The target is Activator of Hsp90 ATPase homologue 1/2-like C-terminal domain-containing protein, from Mycobacteriaceae.

Target sequence: MMFRRASNRTLSKSIRLAAPPARVWELITTVASITEWYDAWDAVESAGDEERLQVGTSFRLIRHRVGHDDIALCRVISVEAPRRLCWLQYAENLPTMSVEFDLVHLTEETTLLNHTRTWVEPQPLS

Starting minibinder: QDYFIEDFDEPGEIVEVVDEKDKVIGNAAFDFKDASGKQKHFVQIYDEKGKLKHDLTIIYDPKTNLLTVNGVTMTPEEFLKLIR

In silico complex, binder last:
Amino acid sequence: MMFRRASNRTLSKSIRLAAPPARVWELITTVASITEWYDAWDAVESAGDEERLQVGTSFRLIRHRVGHDDIALCRVISVEAPRRLCWLQYAENLPTMSVEFDLVHLTEETTLLNHTRTWVEPQPLS
Amino acid sequence: QDYFIEDFDEPGEIVEVVDEKDKVIGNAAFDFKDASGKQKHFVQIYDEKGKLKHDLTIIYDPKTNLLTVNGVTMTPEEFLKLIR
């Protein structure tokens, strides 16, 4: 078994938040609060009793659909307080991706949240 | 054929995990490489249907050529049997 580099695809979005950086950091690193700001998902379920995200924290993100749920399995791989949070996100039939959040201090009362998703680019079949 | 041939130092980079036949069996991401050269990776391995089969934290020690897989130390050969 070996690791092999491959072309990554990256999608980034930035959101300005009317909150101080410390408040935003608390919000994004609090497990129970994830669905308050991460609106693609309806619920969060943690495997453990951890209140705050740490390297190795596992949790599930759940999107409710008619007749089924979409489920993503997440494992935190980096926490660089108070600026950077990254986790791996796996969902069935989708490539594993890294999900990264970076906080930029704009003012004492506003924060720029950068959201970056990265995955292995599928190679075209010729 | 080296077991770990890539040195990761960029958070967010995703690589492919391949078997001895160059079949993609999963993805991996970097956590850190410490001063002793130990490497910590987060590794996900899929079954033939694309379902997540293993979700592993692996620490590789190049001085001993041993792996610590979710806290359990083993040889690379033992690890390959585990994930087969």
């Amino acid at each position: 078994m070996m690791f092999r580099r491959a072309s990554n695809r990256t999608l980034s979005k930035s959101i300005r938040l009317a909150a101080p950086p410390a408040r935003v950091w608390e919000l994004i690193t609090t497990v129970a609060s994830i669905t308050e700001w991460y609106d693609a998902w309806d619920a969060v379920e943690s495997a453990g009793d951890e209140e705050r995200l740490q390297v190795g924290t596992s949790f599930r993100l759940i999107r409710h659909r008619v007749g089924h749920d979409d489920i993503a399995l997440c494992r935190v791989i980096s926490v660089e307080a108070p600026r950077r949070l990254c986790w791996l996100q796996y969902a069935e039939n989708l490539p594993t991706m890294s999900v990264e959040f970076d906080l930029v201090h704009l003012t004492e009362e506003t924060t720029l949240l950068n959201h970056t998703r990265t995955w292995v680019e599928p190679q075209p079949l010729s | 054929q080296d077991y770990f041939i890539e040195d990761f130092d960029e958070p967010g980079e995703i690589v492919e995990v391949v078997d001895e036949k160059d079949k993609v069996i999963g993805n991996a991401a970097f956590d850190f490489k410490d001063a002793s050269g130990k490497q910590k990776h987060f590794v996900q391995i899929y079954d033939e249907k694309g379902k997540l089969k293993h979700d592993l934290t692996i620490i590789y020690d190049p001085k001993t050529n041993l792996l610590t897989v979710n806290g359990v130390t083993m040889t690379p050969e033992e690890f390959l049997k585990l994930i087969r």

All structures and changes in binding described here are computational predictions, and none has been checked by experiment.

## Design 1: I14->V

The parent, meaning the best design so far, is initially the starting minibinder. Its I14, on strand 1, makes a backbone hydrogen bond to target N8 and rests against target M97, S98 and V120. With I14->V, predicted affinity decreases, and the binder cannot be placed reliably. Valine is one carbon smaller and probably underfills this patch.

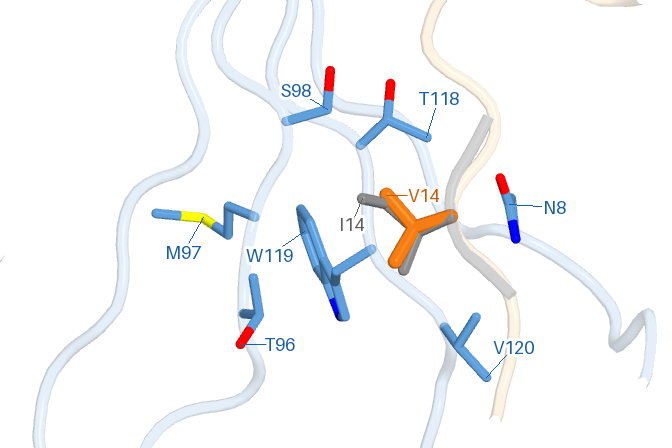
I14->V near target N8, M97, S98 and V120, with the old side chain gray, the new one orange and target residues blue. Throughout, dashed lines are the polar contacts of just the one model drawn; the description keeps to bonds found in a majority of the models.

## Design 2: G12->D + Y46->F + D55->S

Binder G12 hydrogen-bonds through its backbone to target S98, Y46 contacts target Y90 and hydrogen-bonds to T96, and D55 forms a salt bridge with target R75. This design is expected to be a much weaker binder, and its pose is uncertain. Removing a hydroxyl, losing a charge pair or crowding the glycine site could each contribute.

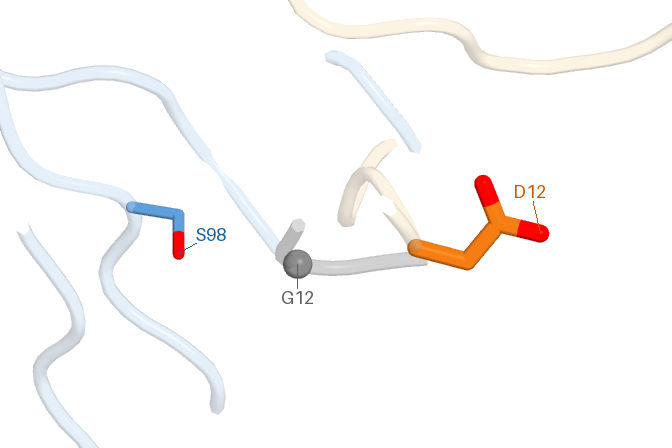
G12->D beside target S98, overlaid on the parent's pose.

## Design 3: V15->Y + V17->M

Both strand 1 valines touch target F3, with V15 also reaching target R5 and V17 target M1. Predicted affinity decreases. No dependable complex emerges, but larger side chains may fit poorly against the target's N-terminal segment.

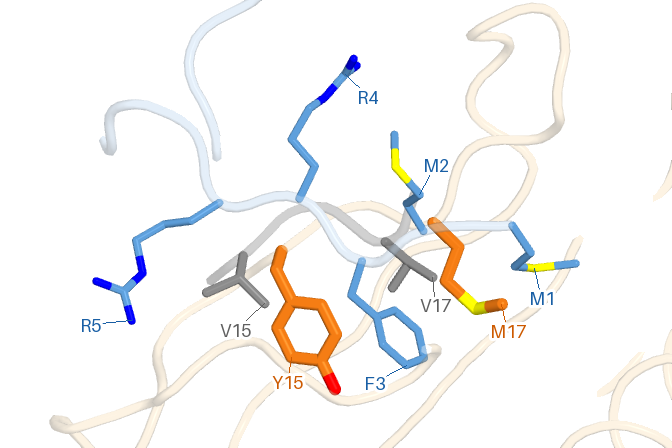
V15->Y + V17->M alongside target M1 through R5.

## Design 4: I14->V + A28->I

Binder I14 lies against target M97, S98 and V120, while A28, on strand 2, meets target F3. The pair is expected to give a weaker binder, whose placement is unresolved. Since I14->V is unfavorable alone, this says little about isoleucine at position 28.

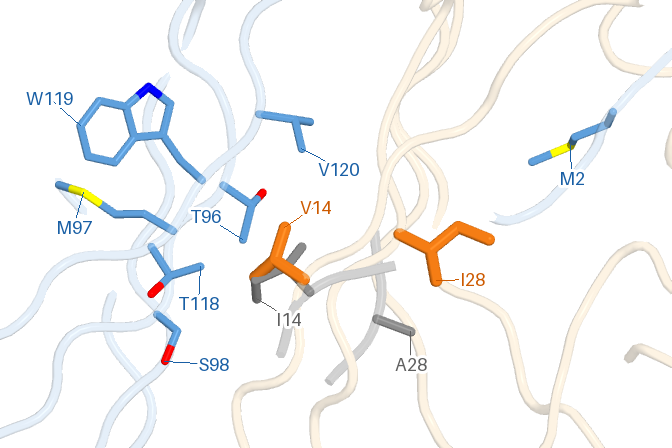
I14->V + A28->I with target M2, M97, S98 and V120.

## Design 5: I14->L

Here an isomer replaces the isoleucine facing target M97, S98 and V120. Predicted affinity is essentially unchanged, and the parent stays. L14 keeps the backbone bond to target N8 and touches M97, S98 and now W119 instead of V120. Compared with valine, this suggests that hydrophobic bulk matters more than branching.

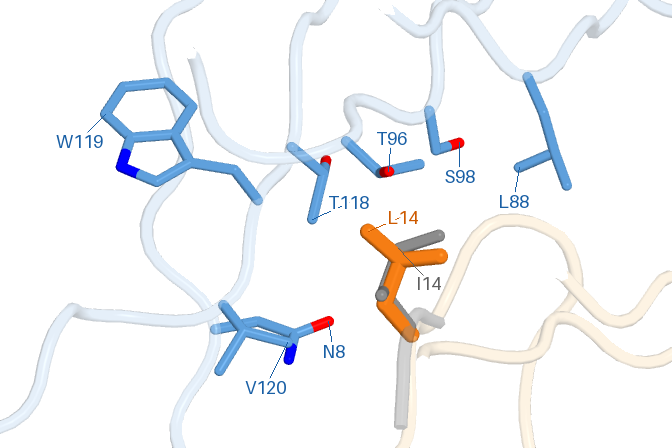
I14->L among target N8, S98, W119 and V120.

## Design 6: E16->T + D22->W + Q44->W

Binder E16 holds target R4 through both backbone pairing and a salt bridge, and contacts target A6 and V120. D22 only grazes target R4, and Q44 hydrogen-bonds to target T96. Predicted affinity decreases sharply, leaving no trustworthy pose. Losing acids near the arginine and adding bulky indoles are both plausible causes.

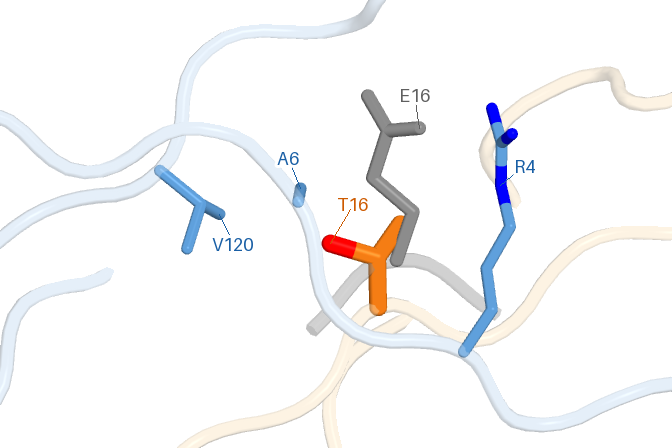
E16->T with target R4, A6 and V120.

## Design 7: Y3->H

Y3, in the binder's N-terminal loop, leans on target M1. The variant is expected to bind about as well as the parent and is not kept. H3 has no persistent partner, while binder F4 and E6 pick up target M2 and M1, respectively. Such rearrangement may offset the lost contacts.

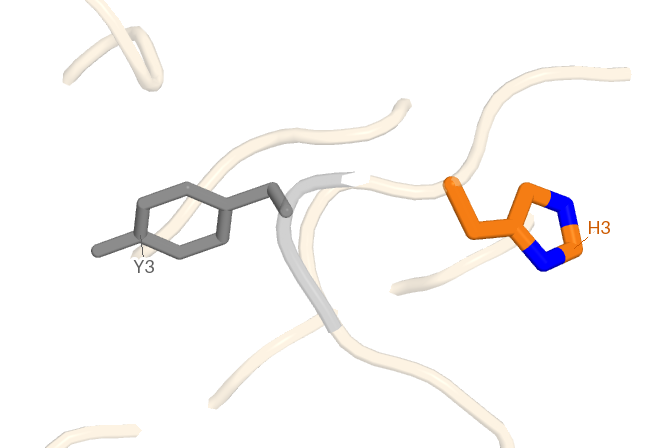
Y3->H, with the parent overlaid on the new pose and no target residue near enough to draw.

## Design 8: G12->D + A28->I + L80->I

The G12 backbone bonds to target S98, A28 touches target F3, and L80, on the helix, touches target M1. A far weaker binder is expected, with no reliable geometry. G12->D is shared with design 2, which casts suspicion on it, although it is never tested alone.

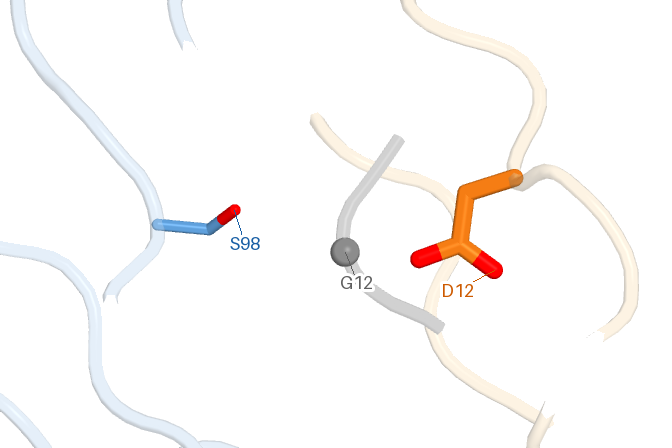
G12->D and target S98, with this variant superposed on the parent's pose.

## Design 9: A29->R + G50->N

A29, on strand 2, contacts target L88, and loop residue G50 makes a backbone hydrogen bond to target Y90. Predicted affinity increases, and this design becomes the parent.

R29 lies across target I77 and L88 and hydrogen-bonds to S98, despite the nearby positive charge of target R84. N50 retains the backbone bond and adds a hydrogen bond to target N93. Arginine can cover nonpolar surface with its stem while its tip reaches a polar partner, but either substitution could supply the gain.

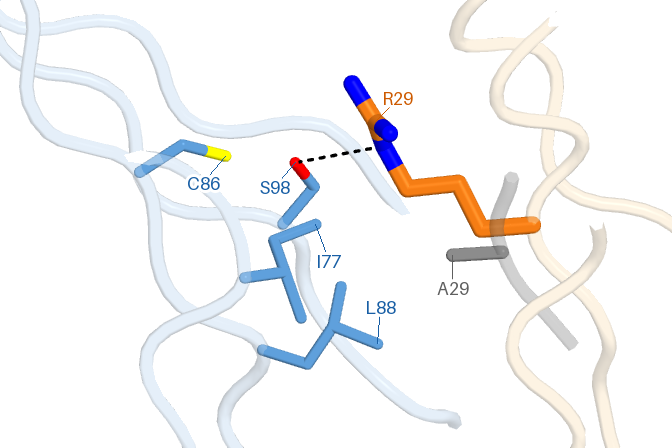
A29->R with target I77, C86, L88 and S98.

## Design 10: D7->E + E13->A + Y46->K

In the new parent, D7 has no lasting contact, E13 forms a salt bridge with target R5, and Y46 touches target Y90 and hydrogen-bonds to T96. The result is expected to be a stronger binder, so all three substitutions carry forward. Yet E7, A13 and K46 merely brush target R5, N8 and Y90, respectively. The contacts do not explain the improvement.

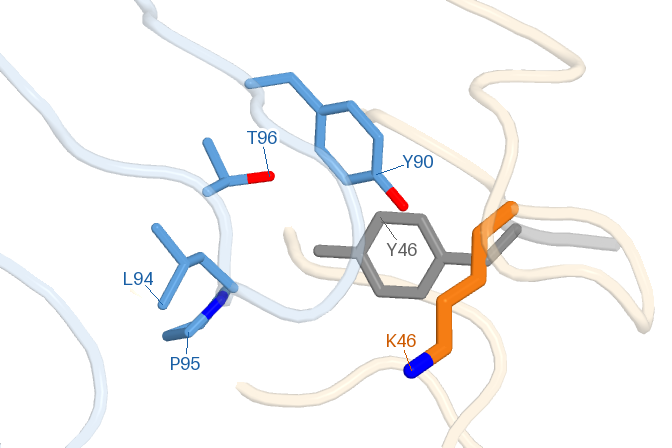
Y46->K near target Y90, L94, P95 and T96.

## Design 11: D22->N + D55->H

Both aspartates now form salt bridges, D22 with target R4 and D55 with target R75. Replacing them decreases predicted affinity. N22 hardly reaches its arginine, and H55 sits against target R75 and L88 without a salt bridge. The likely cost is lost charge pairing at one site or both.

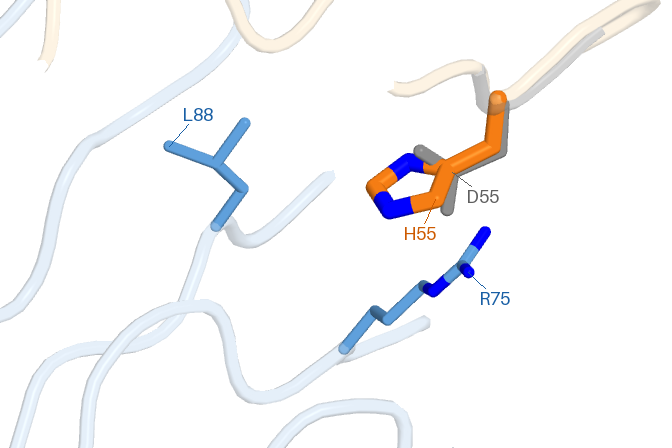
D55->H next to target R75 and L88.

## Design 12: V18->M + N50->Y

Binder V18 pairs backbones with target M2 and nestles against M2 and R4, while N50 hydrogen-bonds to target Y90 and N93. There is a large decrease in predicted affinity, and the binding mode is unclear. Methionine might disturb the backbone pairing, or tyrosine might be too large for the loop site.

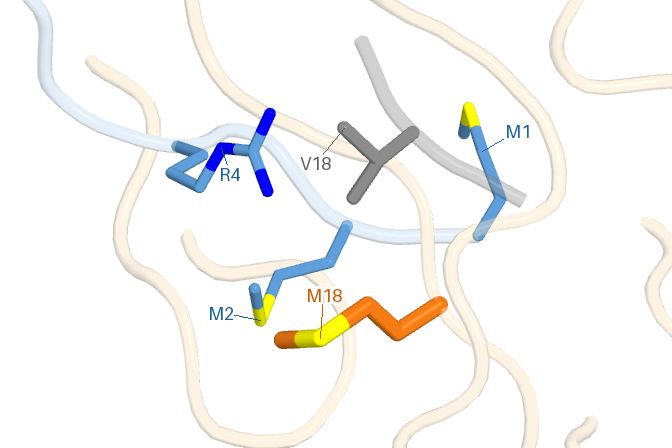
V18->M laid onto the parent's pose, near target M1, M2 and R4.

## Design 13: D9->G

Loop residue D9 makes only glancing contact with target R5. Predicted affinity stays about level, so the parent is retained. G9 has no stable partner, and contacts around target F3 reshuffle. The aspartate appears to contribute little.

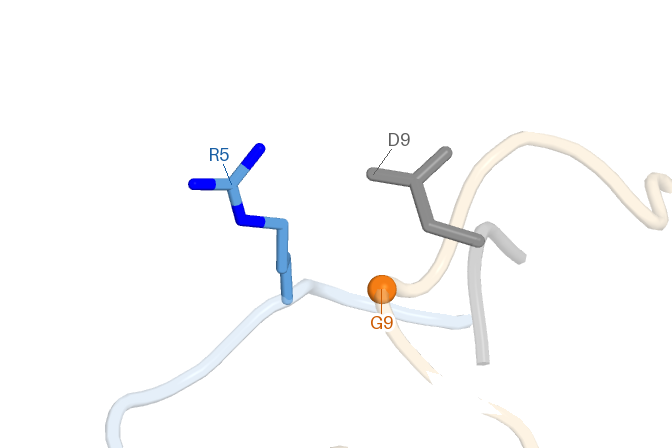
D9->G near target R5.

## Design 14: Q44->Y

Q44, on strand 3, touches target L88 and T96 and hydrogen-bonds to the latter. The tyrosine variant is expected to be a weaker binder. Y44 spreads over target L88, Q89, Y90 and T96 and bonds to the L88 backbone. However, the glutamine's bond to target T96 is gone, as is that between binder N50 and target N93. The ring may cover more surface at the expense of better-placed polar contacts.

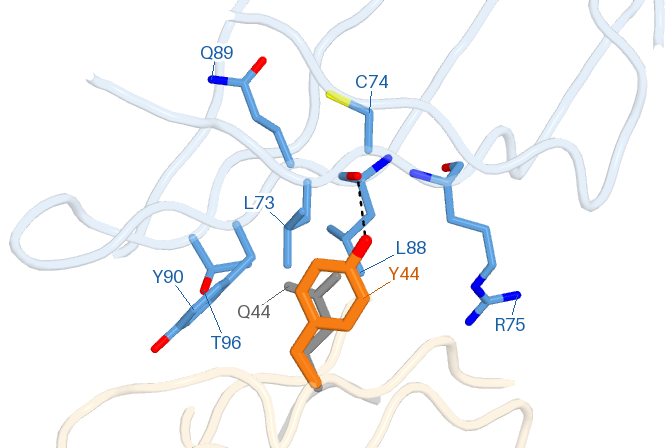
Q44->Y among target L88, Q89, Y90 and T96.

## Design 15: G12->S + A28->M + N50->L

G12 now just skims target N8, A28 contacts target F3, and N50 bonds to target Y90 and N93. Predicted affinity decreases greatly, and no convincing complex results. Leucine cannot reproduce asparagine's side-chain hydrogen bond, and enlarging either small residue may cause crowding, but these effects cannot be separated.

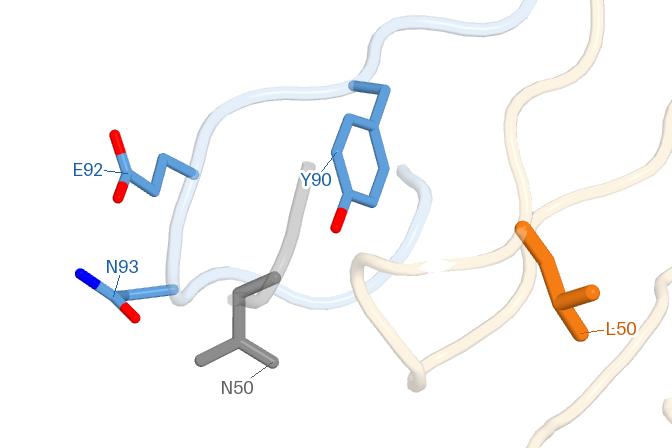
N50->L overlaid on the parent's pose, with target Y90, E92 and N93.

## Design 16: H41->F

H41, on strand 3, sits against target F3. With phenylalanine, a stronger binder is expected, and the substitution is kept. F41 has the same partner, and binder I5 gains contact with target M2. A nonpolar ring probably suits the target's phenylalanine better than a polar imidazole does.

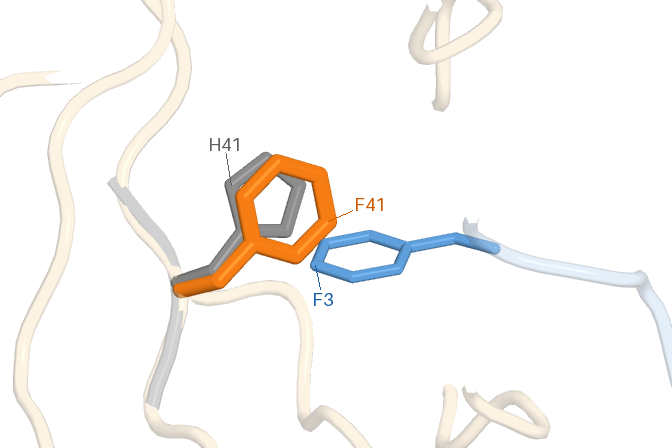
H41->F beside target F3.

## What the target wants

Design 16 is the best overall. It carries D7->E + E13->A + A29->R + H41->F + Y46->K + G50->N and is expected to be a much stronger binder than the start.

Final sequence: QDYFIEEFDEPGAIVEVVDEKDKVIGNARFDFKDASGKQKFFVQIKDEKNKLKHDLTIIYDPKTNLLTVNGVTMTPEEFLKLIR

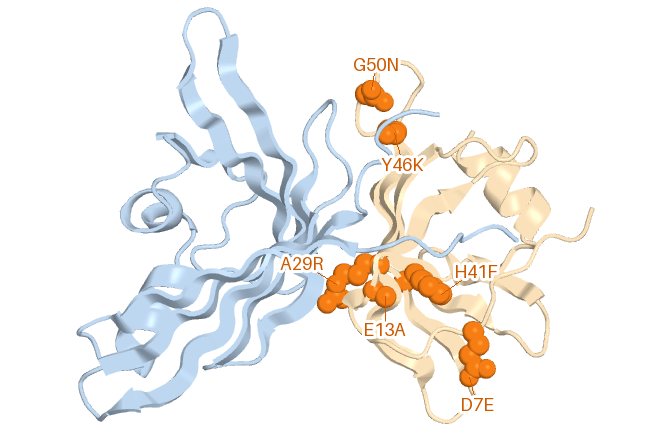
The final complex, with the target pale blue, the binder pale orange and side chains that differ from the start as orange spheres.

The predictions favor a binder that grips the target's N-terminal segment. Binder E16 and V18 pair backbones with target R4 and M2, while binder V15, V17, A28 and F41 give target F3 nonpolar surroundings. Phenylalanine at 41 is the only gain traced to a single substitution. The modelled interface also matches target arginines with binder acids: E16 and D22 with R4, E6 with R5, and D55 with R75.

Across the target's strands and adjoining loops, the predictions prefer isoleucine or leucine at binder position 14 and glutamine at 44. They also favor R29 and N50, tested together, whose polar tips reach target S98 and N93.

They argue against valine at 14, tyrosine at 44 and neutralizing D22 and D55 together. Larger side chains at binder positions 12, 15, 17, 18 and 28, and bulky hydrophobic ones at 50, also look unfavorable, though that evidence comes only from combined substitutions.